The target was Methyltransferase type 11, or possibly one domain of it.

Target sequence: MVEIFKTDISTEKEAKKVKRKLENLFPDYKINFDLEDCDNILRLENNYIDISLVISVLTEHKIEWLGD

Starting nanobody (both chains are numbered sequentially): DVQLVESGGGLVQPGGSLRLSCAASGRTSSILITGWFRQAPGKAREFVVAITESGVILDAVSLEGRFTISRDNAKNTVYLQINSLRPEDTAVYYCASILRGGIMAFKDADTYHYWGQGTLVTVSS

Structure prediction before any mutation:
């Protein structure tokens, strides 16, 4: 399962901070940022992804979930 | 389409309690986040609290524990319990929804796809 988010996380410093927060809560997730994309893409990959908990981690950011 | 209908508002004395309801109909399976906002006379609409479709509560701490959100999935209804009411809680309370695939800036009213009509809460001395 892969979930894609557009974000307002535009710096490598903030992306690394958020990535560490997500890794601490979800140690089995594959977590990648694409900051060269103008939408600052966050990609999560795992067998199961808890969207509600991901949203609760990112409360200080504007994110758009691109899930279907 | 999603329709939201608030109910449960009214006139209460300070220290009282109310339970507001937000009943959803239509494409309710598409709802990811249900949020409550309020607008006091002459003020901007402000975020109160939100809940995800799975029951995760978003940002309840700013309300001093007086506001409790819950949901009943069988009834497609989200509740807002307001305790220890104060005159400054007087406002029109709105529920709103963010659908799947939307922007998840749940404190920003502009990201919400659907809105109820509002229910008036008046706290008088």
């Amino acid at each position: 399962m892969v979930e894609i988010f557009k974000t307002d996380i535009s710096t490598e410093k903030e992306a690394k901070k958020v990535k560490r927060k997500l890794e601490n809560l979800f140690p089995d997730y594959k977590i990648n940022f694409d900051l060269e994309d103008c939408d600052n893409i966050l990609r999560l990959e795992n067998n199961y992804i808890d969207i509600s908990l991901v949203i609760s981690v990112l409360t200080e950011h504007k994110i758009e979930w691109l899930g279907d | 389409d999603v329709q939201l209908v608030e109910s449960g508002g009214g006139l209460v004395q300070p220290g009282g309690s109310l339970r507001l309801s937000c009943a959803a109909s239509g494409r309710t399976s598409s709802i990811l986040i249900t949020g409550w906002f309020r607008q006091a006379p002459g003020k901007a609409r402000e975020f109160v609290v939100a809940i995800t479709e799975s029951g995760v509560i978003l940002d309840a701490v700013s309300l001093e524990g007086r506001f409790t959100i819950s949901r009943d999935n069988a009834k497609n209804t989200v509740y807002l319990q307001i305790n220890s009411l104060r005159p400054e809680d007087t406002a029109v309370y709105y529920c709103a929804s963010i659908l799947r695939g939307g922007i998840m800036a749940f404190k920003d009213a502009d990201t919400y796809h659907y809105w109820g009509q509002g229910t008036l809460v008046t706290v008088s001395s």

Nothing here was measured in a lab: every structure and every effect on binding is a computational prediction.

## Mutant 1: S54H/L58N/G102Q/A105V

Given S54H/L58N/G102Q/A105V, the variant was expected to bind less well than the starting nanobody, which served as the first running best. Two mutations sat in CDR2 and two in CDR3. Neither design could be placed reliably on the target, so there were no contacts to explain the drop.

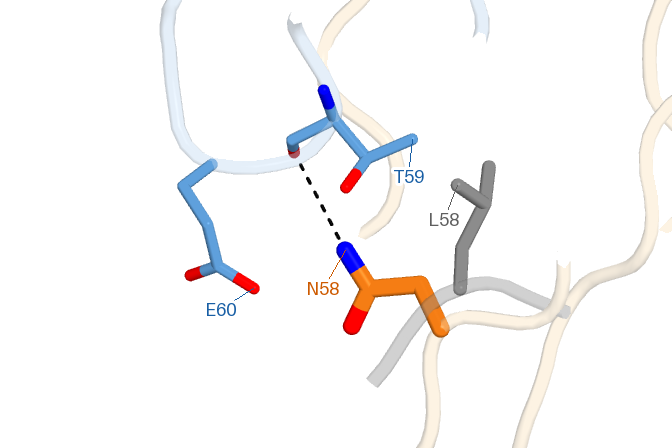
L58N near target Thr59 and Glu60, with the old binder laid onto the new pose, the old side chain in gray, the new one in orange and target residues in blue. Only one of the repeated predictions is pictured each time, with dashes for its possible hydrogen bonds; a bond that most other predictions lack is treated as absent in the text.

## Mutant 2: S54G/G101I/G102Y/F106Y

Carrying S54G/G101I/G102Y/F106Y, the binder formed a weaker predicted interaction than the running best. The set removed a hydroxyl from CDR2, added one to CDR3 and replaced two flexible CDR3 glycines with bulky residues. Its position on the target remained uncertain, leaving the cause unclear.

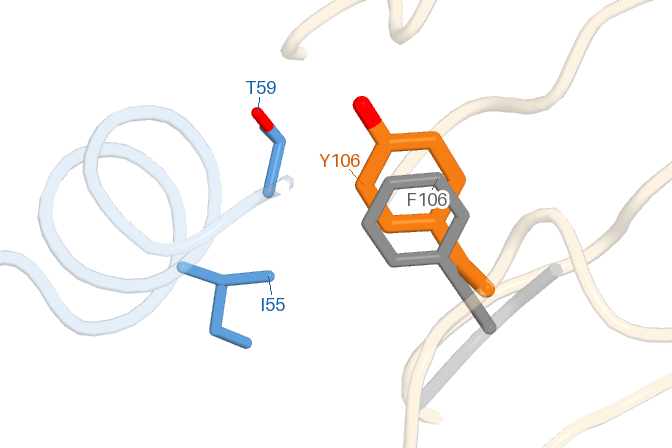
F106Y with target Ile55 and Thr59.

## Mutant 3: M104I/A105Y

The M104I/A105Y mutant looked like a large improvement in the predictions and became the running best. A defined binding mode now emerged around CDR3. Binder Ile104 nestled against target Ile55 and Ile63 and made a backbone-to-backbone hydrogen bond with Ile63, while binder Tyr105 lay against the target loop at His61 and Lys62.

Isoleucine favors an extended backbone, which may suit pairing with the target strand at Ile63, and tyrosine offers a loop far more surface than alanine does. The mutations arrived together, so neither could take the credit alone.

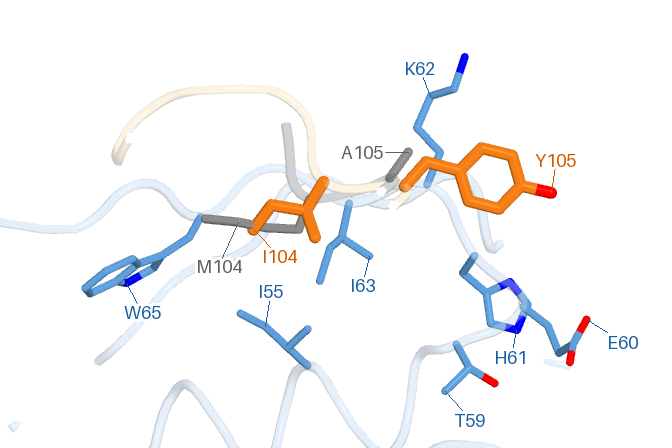
M104I/A105Y with target Ile55, Thr59 through Ile63, and Trp65.

## Mutant 4: L32F/E53M

With L32F/E53M, the binder was predicted to bind much less readily. In CDR1, Leu32 had grazed target Ile55 and Trp65, whereas Phe32 pressed on Ile55 alone. In CDR2, Glu53 had brushed target Ser52, and Met53 found no lasting partner. A polar residue may be preferable beside that serine, but these small contact changes did not account well for so large a loss.

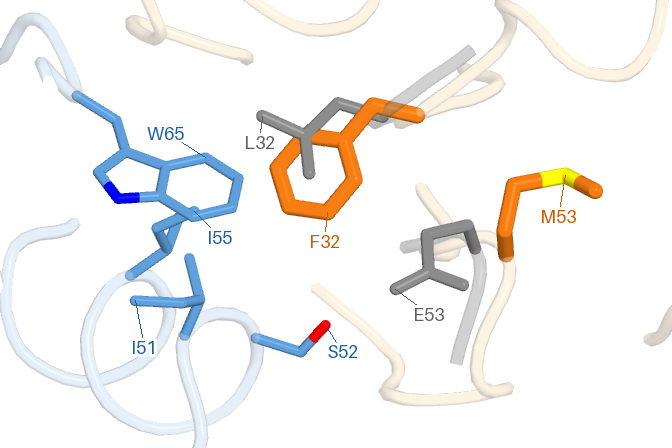
L32F/E53M with target Ile51, Ser52, Ile55 and Trp65.

## Mutant 5: E53S/L58D/G102P/Y105G

For the E53S/L58D/G102P/Y105G variant, the modelled interface was far worse, and the binder no longer had a dependable placement. Its Leu58 had rested on target Ile55 and Ser56, and its Tyr105 on target His61 and Lys62. Swapping the first for a charge and stripping the side chain from the second plausibly removed important packing. Binder positions 53 and 102 had made only light contacts, though a rigid proline could also have reshaped CDR3.

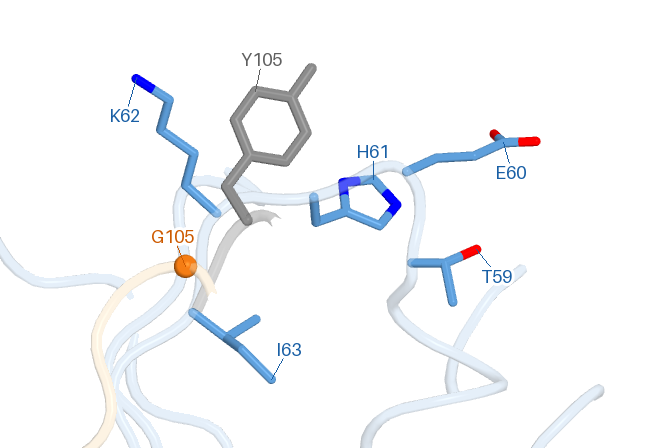
Y105G with target Thr59 through Ile63.

## Mutant 6: I33F/I103V/Y105L/K107H

Per the model, I33F/I103V/Y105L/K107H probably impaired recognition of the target severely. Binder Val103 kept the contact with target Lys62, and Leu105 still met target His61 and Lys62. Binder Phe33 leaned on target Ile55 more firmly than Ile33 had, and His107 traded lysine's faint contact with target Glu60 for a hydrogen bond to the Thr59 backbone.

Elsewhere, however, binder Leu58 lost its hold on target Ile55. That loss, or the smaller side chains at 103 and 105, may have outweighed the new contacts.

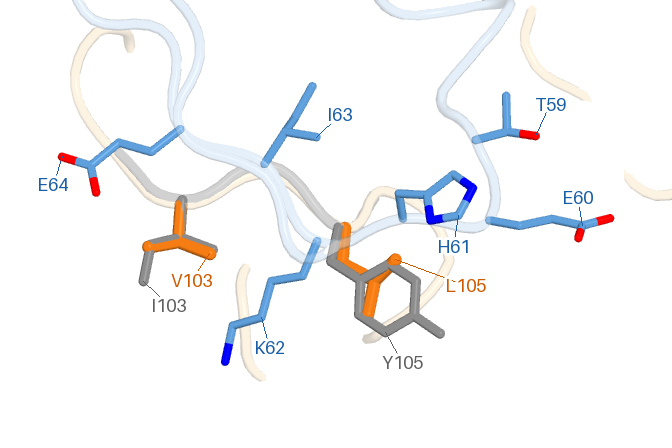
Y105L and I103V with target Thr59 through Glu64.

## Mutant 7: R100P

Given R100P, the variant was expected to fall short of the running best. Arg100 in CDR3 had made glancing contact with target Trp65, and proline made none that persisted. Arginine's long side chain can lie along an aromatic ring, while proline is short and restricts the backbone. Either difference could have mattered.

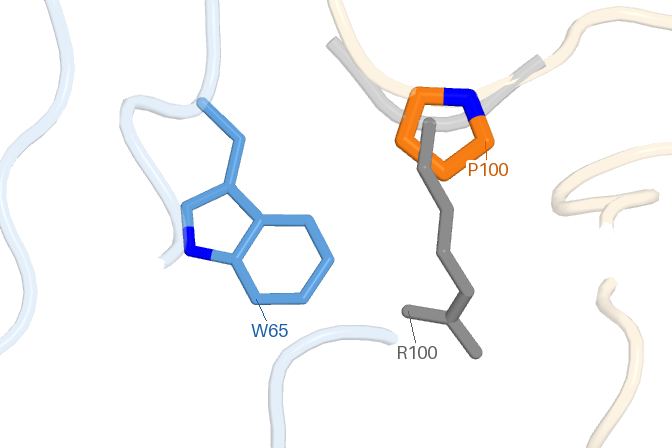
R100P with target Trp65.

## Mutant 8: G102I

Carrying G102I, the binder formed a much weaker predicted interaction than the running best. Glycine and isoleucine both only skimmed target Ile63 and Glu64, so the contacts did not explain the result. One possibility is that CDR3 needs a backbone shape here that glycine adopts easily and a residue with a side chain does not.

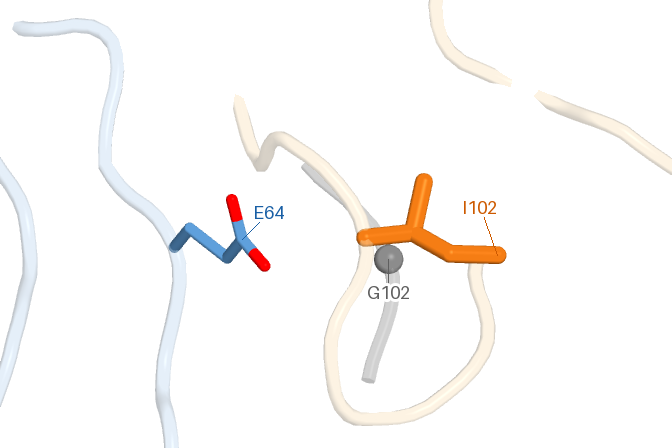
G102I with target Glu64.

## Mutant 9: S30R/K107R/A109E/H113N

The S30R/K107R/A109E/H113N mutant looked like an improvement in the model, and all four mutations passed into the running best. Binder Lys107 had hardly reached target Glu60. Arg107 formed a salt bridge with it, lay against target Thr59 and hydrogen-bonded to that residue's backbone, as arginine's broad, donor-rich tip allows.

Binder positions 30, 109 and 113 had no stable contact with the target before or after. Arg107 was thus the most visible explanation, but it was not tested alone, and the others could have acted indirectly.

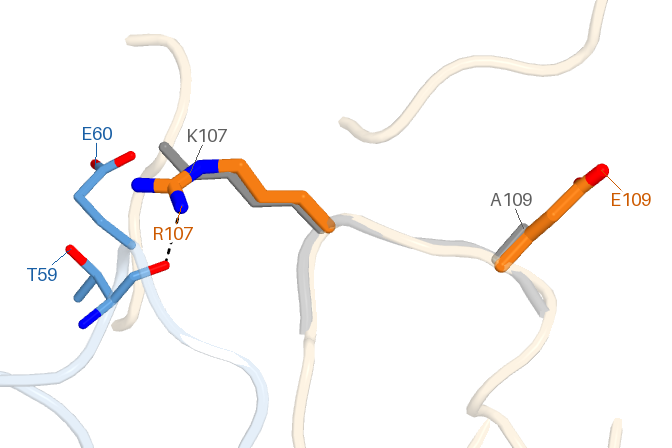
K107R and A109E with target Thr59 and Glu60.

## Mutant 10: T52E/L58K

With T52E/L58K, the binder was predicted to bind far less readily. Binder Thr52 had sat against target Ser52 and hydrogen-bonded to it, while binder Leu58 covered target Ile55 and Ser56. With long, charged side chains at both CDR2 positions, the model could no longer settle on a binding mode. This face of the target helix seemed poorly suited to charge, although the two mutations could not be separated.

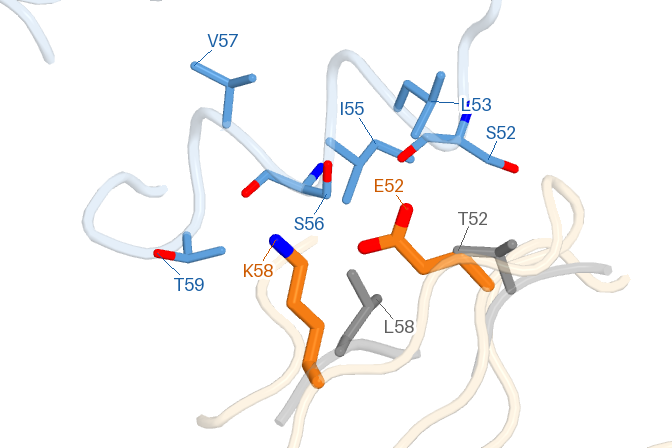
L58K and T52E near target Ser52, Leu53, Ile55, Ser56, Val57 and Thr59, with the variant laid onto the earlier design's pose.

## Mutant 11: G101L

For the G101L variant, predicted binding was worse. Binder Gly101 had only brushed target Glu64 and Trp65, while leucine made real hydrophobic contact with Trp65. That would ordinarily look helpful, so the contacts gave no reason for the decline. Losing glycine's flexibility may have cost more than the packing repaid.

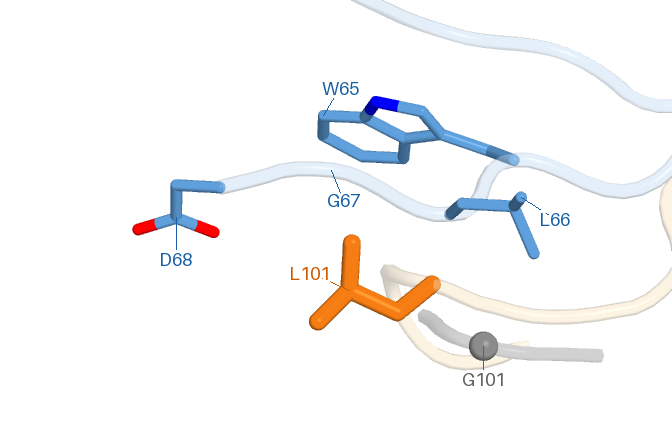
G101L with target Trp65, Leu66, Gly67 and Asp68.

## Mutant 12: L58Y

Per the model, L58Y probably did major harm to recognition of the target. Binder Leu58 had fitted against target Ile55 and Ser56, but tyrosine met Thr59 instead. The effects spread: binder Val56 left target Leu53, and binder Arg107 lost its hydrogen bond to the Thr59 backbone.

New contacts from binder Tyr105 to target Glu60 and from binder Phe106 to target Ile55 did not compensate. This single mutation suggested that leucine's shape helps seat CDR2 on the helix.

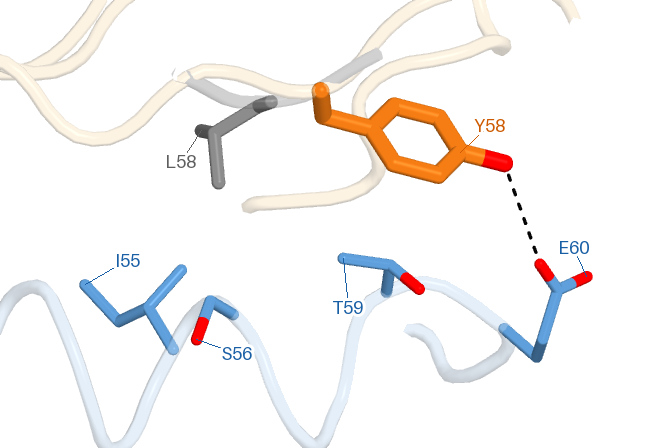
L58Y with target Ile55, Ser56, Thr59 and Glu60.

## Mutant 13: F106P

Given F106P, the variant was expected to surpass the running best by a wide margin, and it took over that role. Phe106 in CDR3 had rested on target Thr59, which proline only grazed. Binder Leu58 now extended its contact to Thr59, and binder Tyr105 reached target Glu60. Meanwhile, binder Arg107 gave up both its hydrogen bond to Thr59 and its salt bridge with Glu60.

Removing the ring may have let neighboring residues settle closer, and proline may have stiffened CDR3 in a useful shape. Either way, Arg107's polar bonds appeared dispensable in this arrangement.

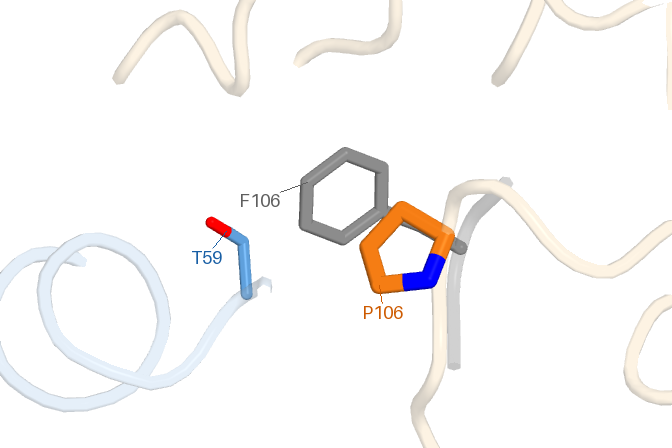
F106P with target Thr59.

## Mutant 14: R107K

Carrying R107K, the binder formed a predicted interaction that roughly matched that of the running best, so arginine stayed. Binder Arg107 had been lying against target Glu60, and lysine formed a salt bridge with it. The added ion pair brought no clear gain, perhaps because water competes for such bonds. Either long, basic residue seemed to serve.

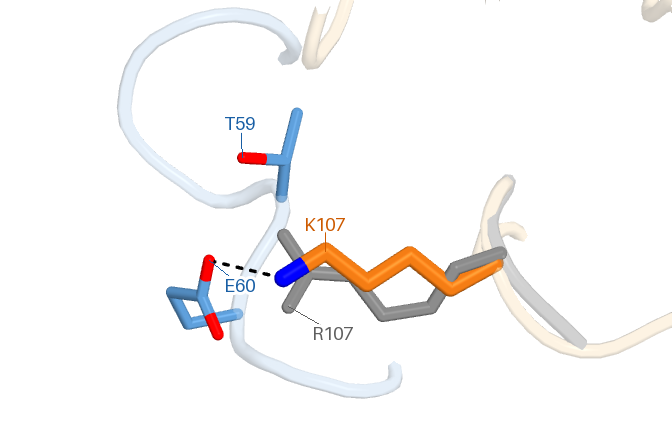
R107K with target Thr59 and Glu60.

## Mutant 15: L32F/D108Y

The L32F/D108Y mutant looked like a step backward in the predictions. Binder Leu32 by now sat firmly against target Ile55 and Trp65, and phenylalanine kept both contacts. In CDR3, Asp108 had formed a salt bridge with target Lys62, whereas Tyr108 did not engage the target consistently. The missing charge pair was the simplest explanation, but Phe32 had also appeared in the unfavorable mutant 4 and could not be cleared.

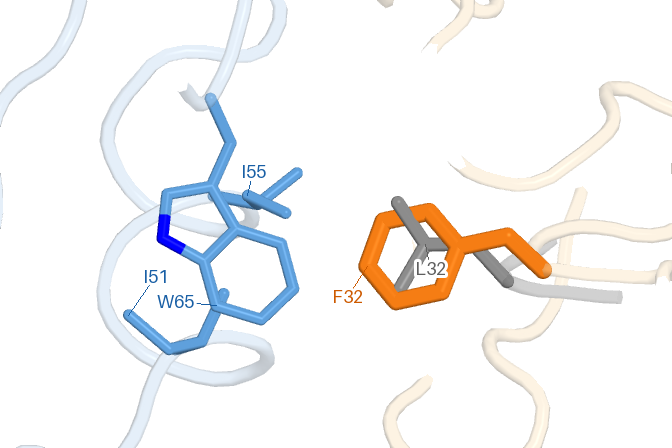
L32F with target Ile51, Ile55 and Trp65.

## Mutant 16: V56L/L58F

With V56L/L58F, the binder was predicted to bind much less readily. Binder Val56 had tucked against target Ser52 and Leu53, but leucine shifted to target Ser56. Binder Phe58 kept only target Thr59, giving up the Ile55 and Ser56 contacts that leucine had made. Both mutations preserved hydrophobic character while adding bulk, suggesting that fit against the helix mattered more than greasiness.

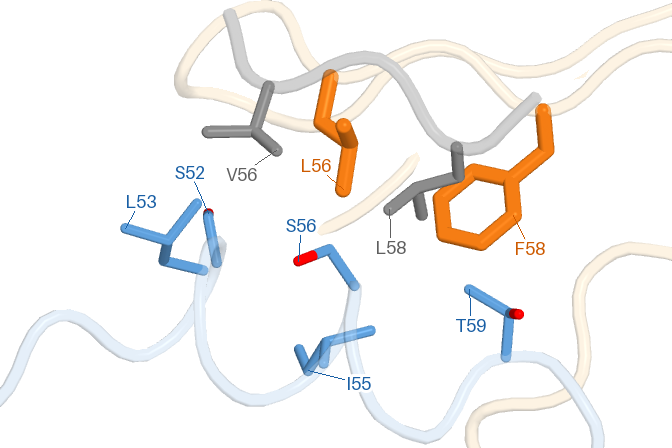
L58F and V56L with target Ser52, Leu53, Ile55, Ser56 and Thr59.

## Mutant 17: L32P/L58I/I103T/D108E

For the L32P/L58I/I103T/D108E variant, the modelled interface was far worse. Target Lys62 kept its partners, touching binder Thr103 and forming a salt bridge with Glu108. The losses lay mostly along the helix. Binder Pro32 dropped target Trp65 and scarcely reached Ile55, binder Ile58 retained only target Thr59, and binder Val56 slipped off target Leu53.

Isoleucine is the same size as leucine, so its branching may have mattered at 58, though the accompanying mutations left that uncertain.

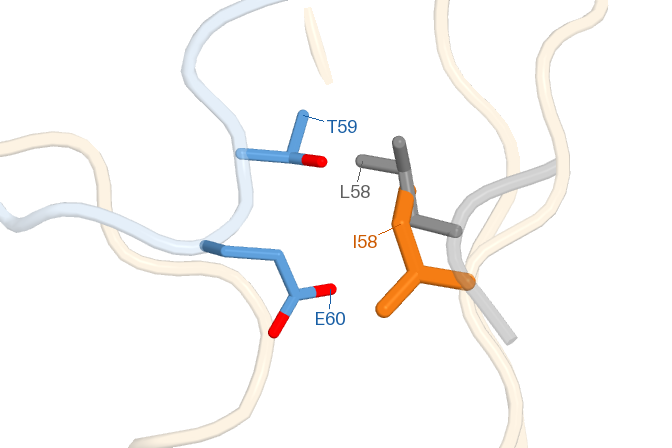
L58I near target Thr59 and Glu60, with the old binder laid onto the new pose.

## Mutant 18: G102W

Per the model, G102W probably impaired recognition of the target. Despite its size, binder Trp102 made only the same faint contacts with target Ile63 and Glu64 as glycine. As with G102I, the contacts offered no explanation, and a backbone preference for glycine remained a reasonable guess.

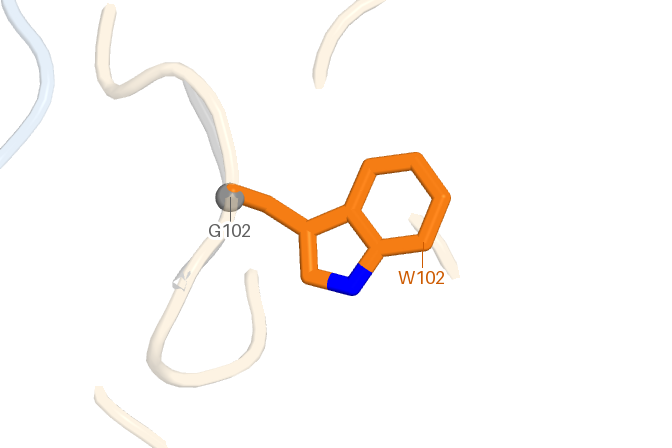
Close-up of G102W, with no target residue near enough to be drawn.

## The overall best

Mutant 13 was the best design, carrying S30R/M104I/A105Y/F106P/K107R/A109E/H113N. It was predicted to bind far better than the starting nanobody, with a confidently modelled interface.

Final sequence: DVQLVESGGGLVQPGGSLRLSCAASGRTSRILITGWFRQAPGKAREFVVAITESGVILDAVSLEGRFTISRDNAKNTVYLQINSLRPEDTAVYYCASILRGGIIYPRDEDTYNYWGQGTLVTVSS

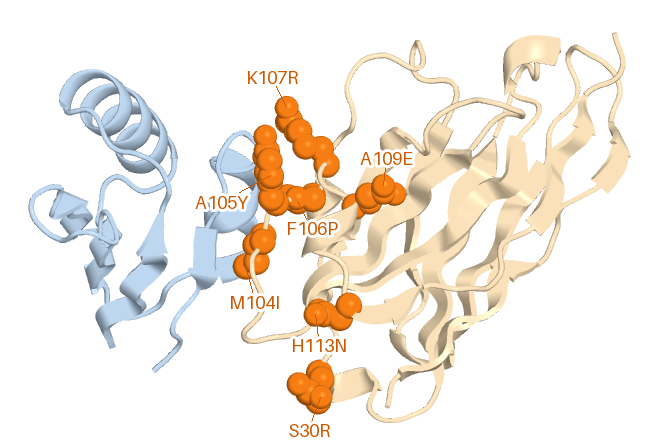
The whole final complex, with the target in pale blue, the binder in pale orange and side chains that differ from the start as orange spheres.

## What this target wants

The predictions favored a binder that spanned the target's helix, the following loop and the strand beyond it. On the helix, they favored compact, closely fitted CDR2 side chains. Binder Thr52 and Ser54 hydrogen-bonded to target Ser52, binder Val56 met target Ser52 and Leu53, and binder Leu58 covered target Ile55, Ser56 and Thr59. Every mutant that replaced Leu58 fared worse, though only tyrosine was tried alone. From CDR1, Leu32 bridged target Ile55 and Trp65.

In CDR3, the favored core was a hydrophobic Ile104, touching target Ile55 and pairing backbones with Ile63, beside an aromatic Tyr105 spread across target Thr59 through Lys62. Proline was strongly preferred to phenylalanine at 106. Around that core, binder Arg100 lay on target Trp65, binder Ile103 and an acidic residue at 108 met target Lys62, and either arginine or lysine at 107 faced target Glu60.

The predictions argued against charge or extra bulk at the CDR2 positions pressed to the helix, against proline at 100, and against replacing the glycines at 101 and 102 with large side chains. An added contact was not reliably a gain, and the favored designs kept CDR2 seated on the helix while CDR3 lay along the loop and strand.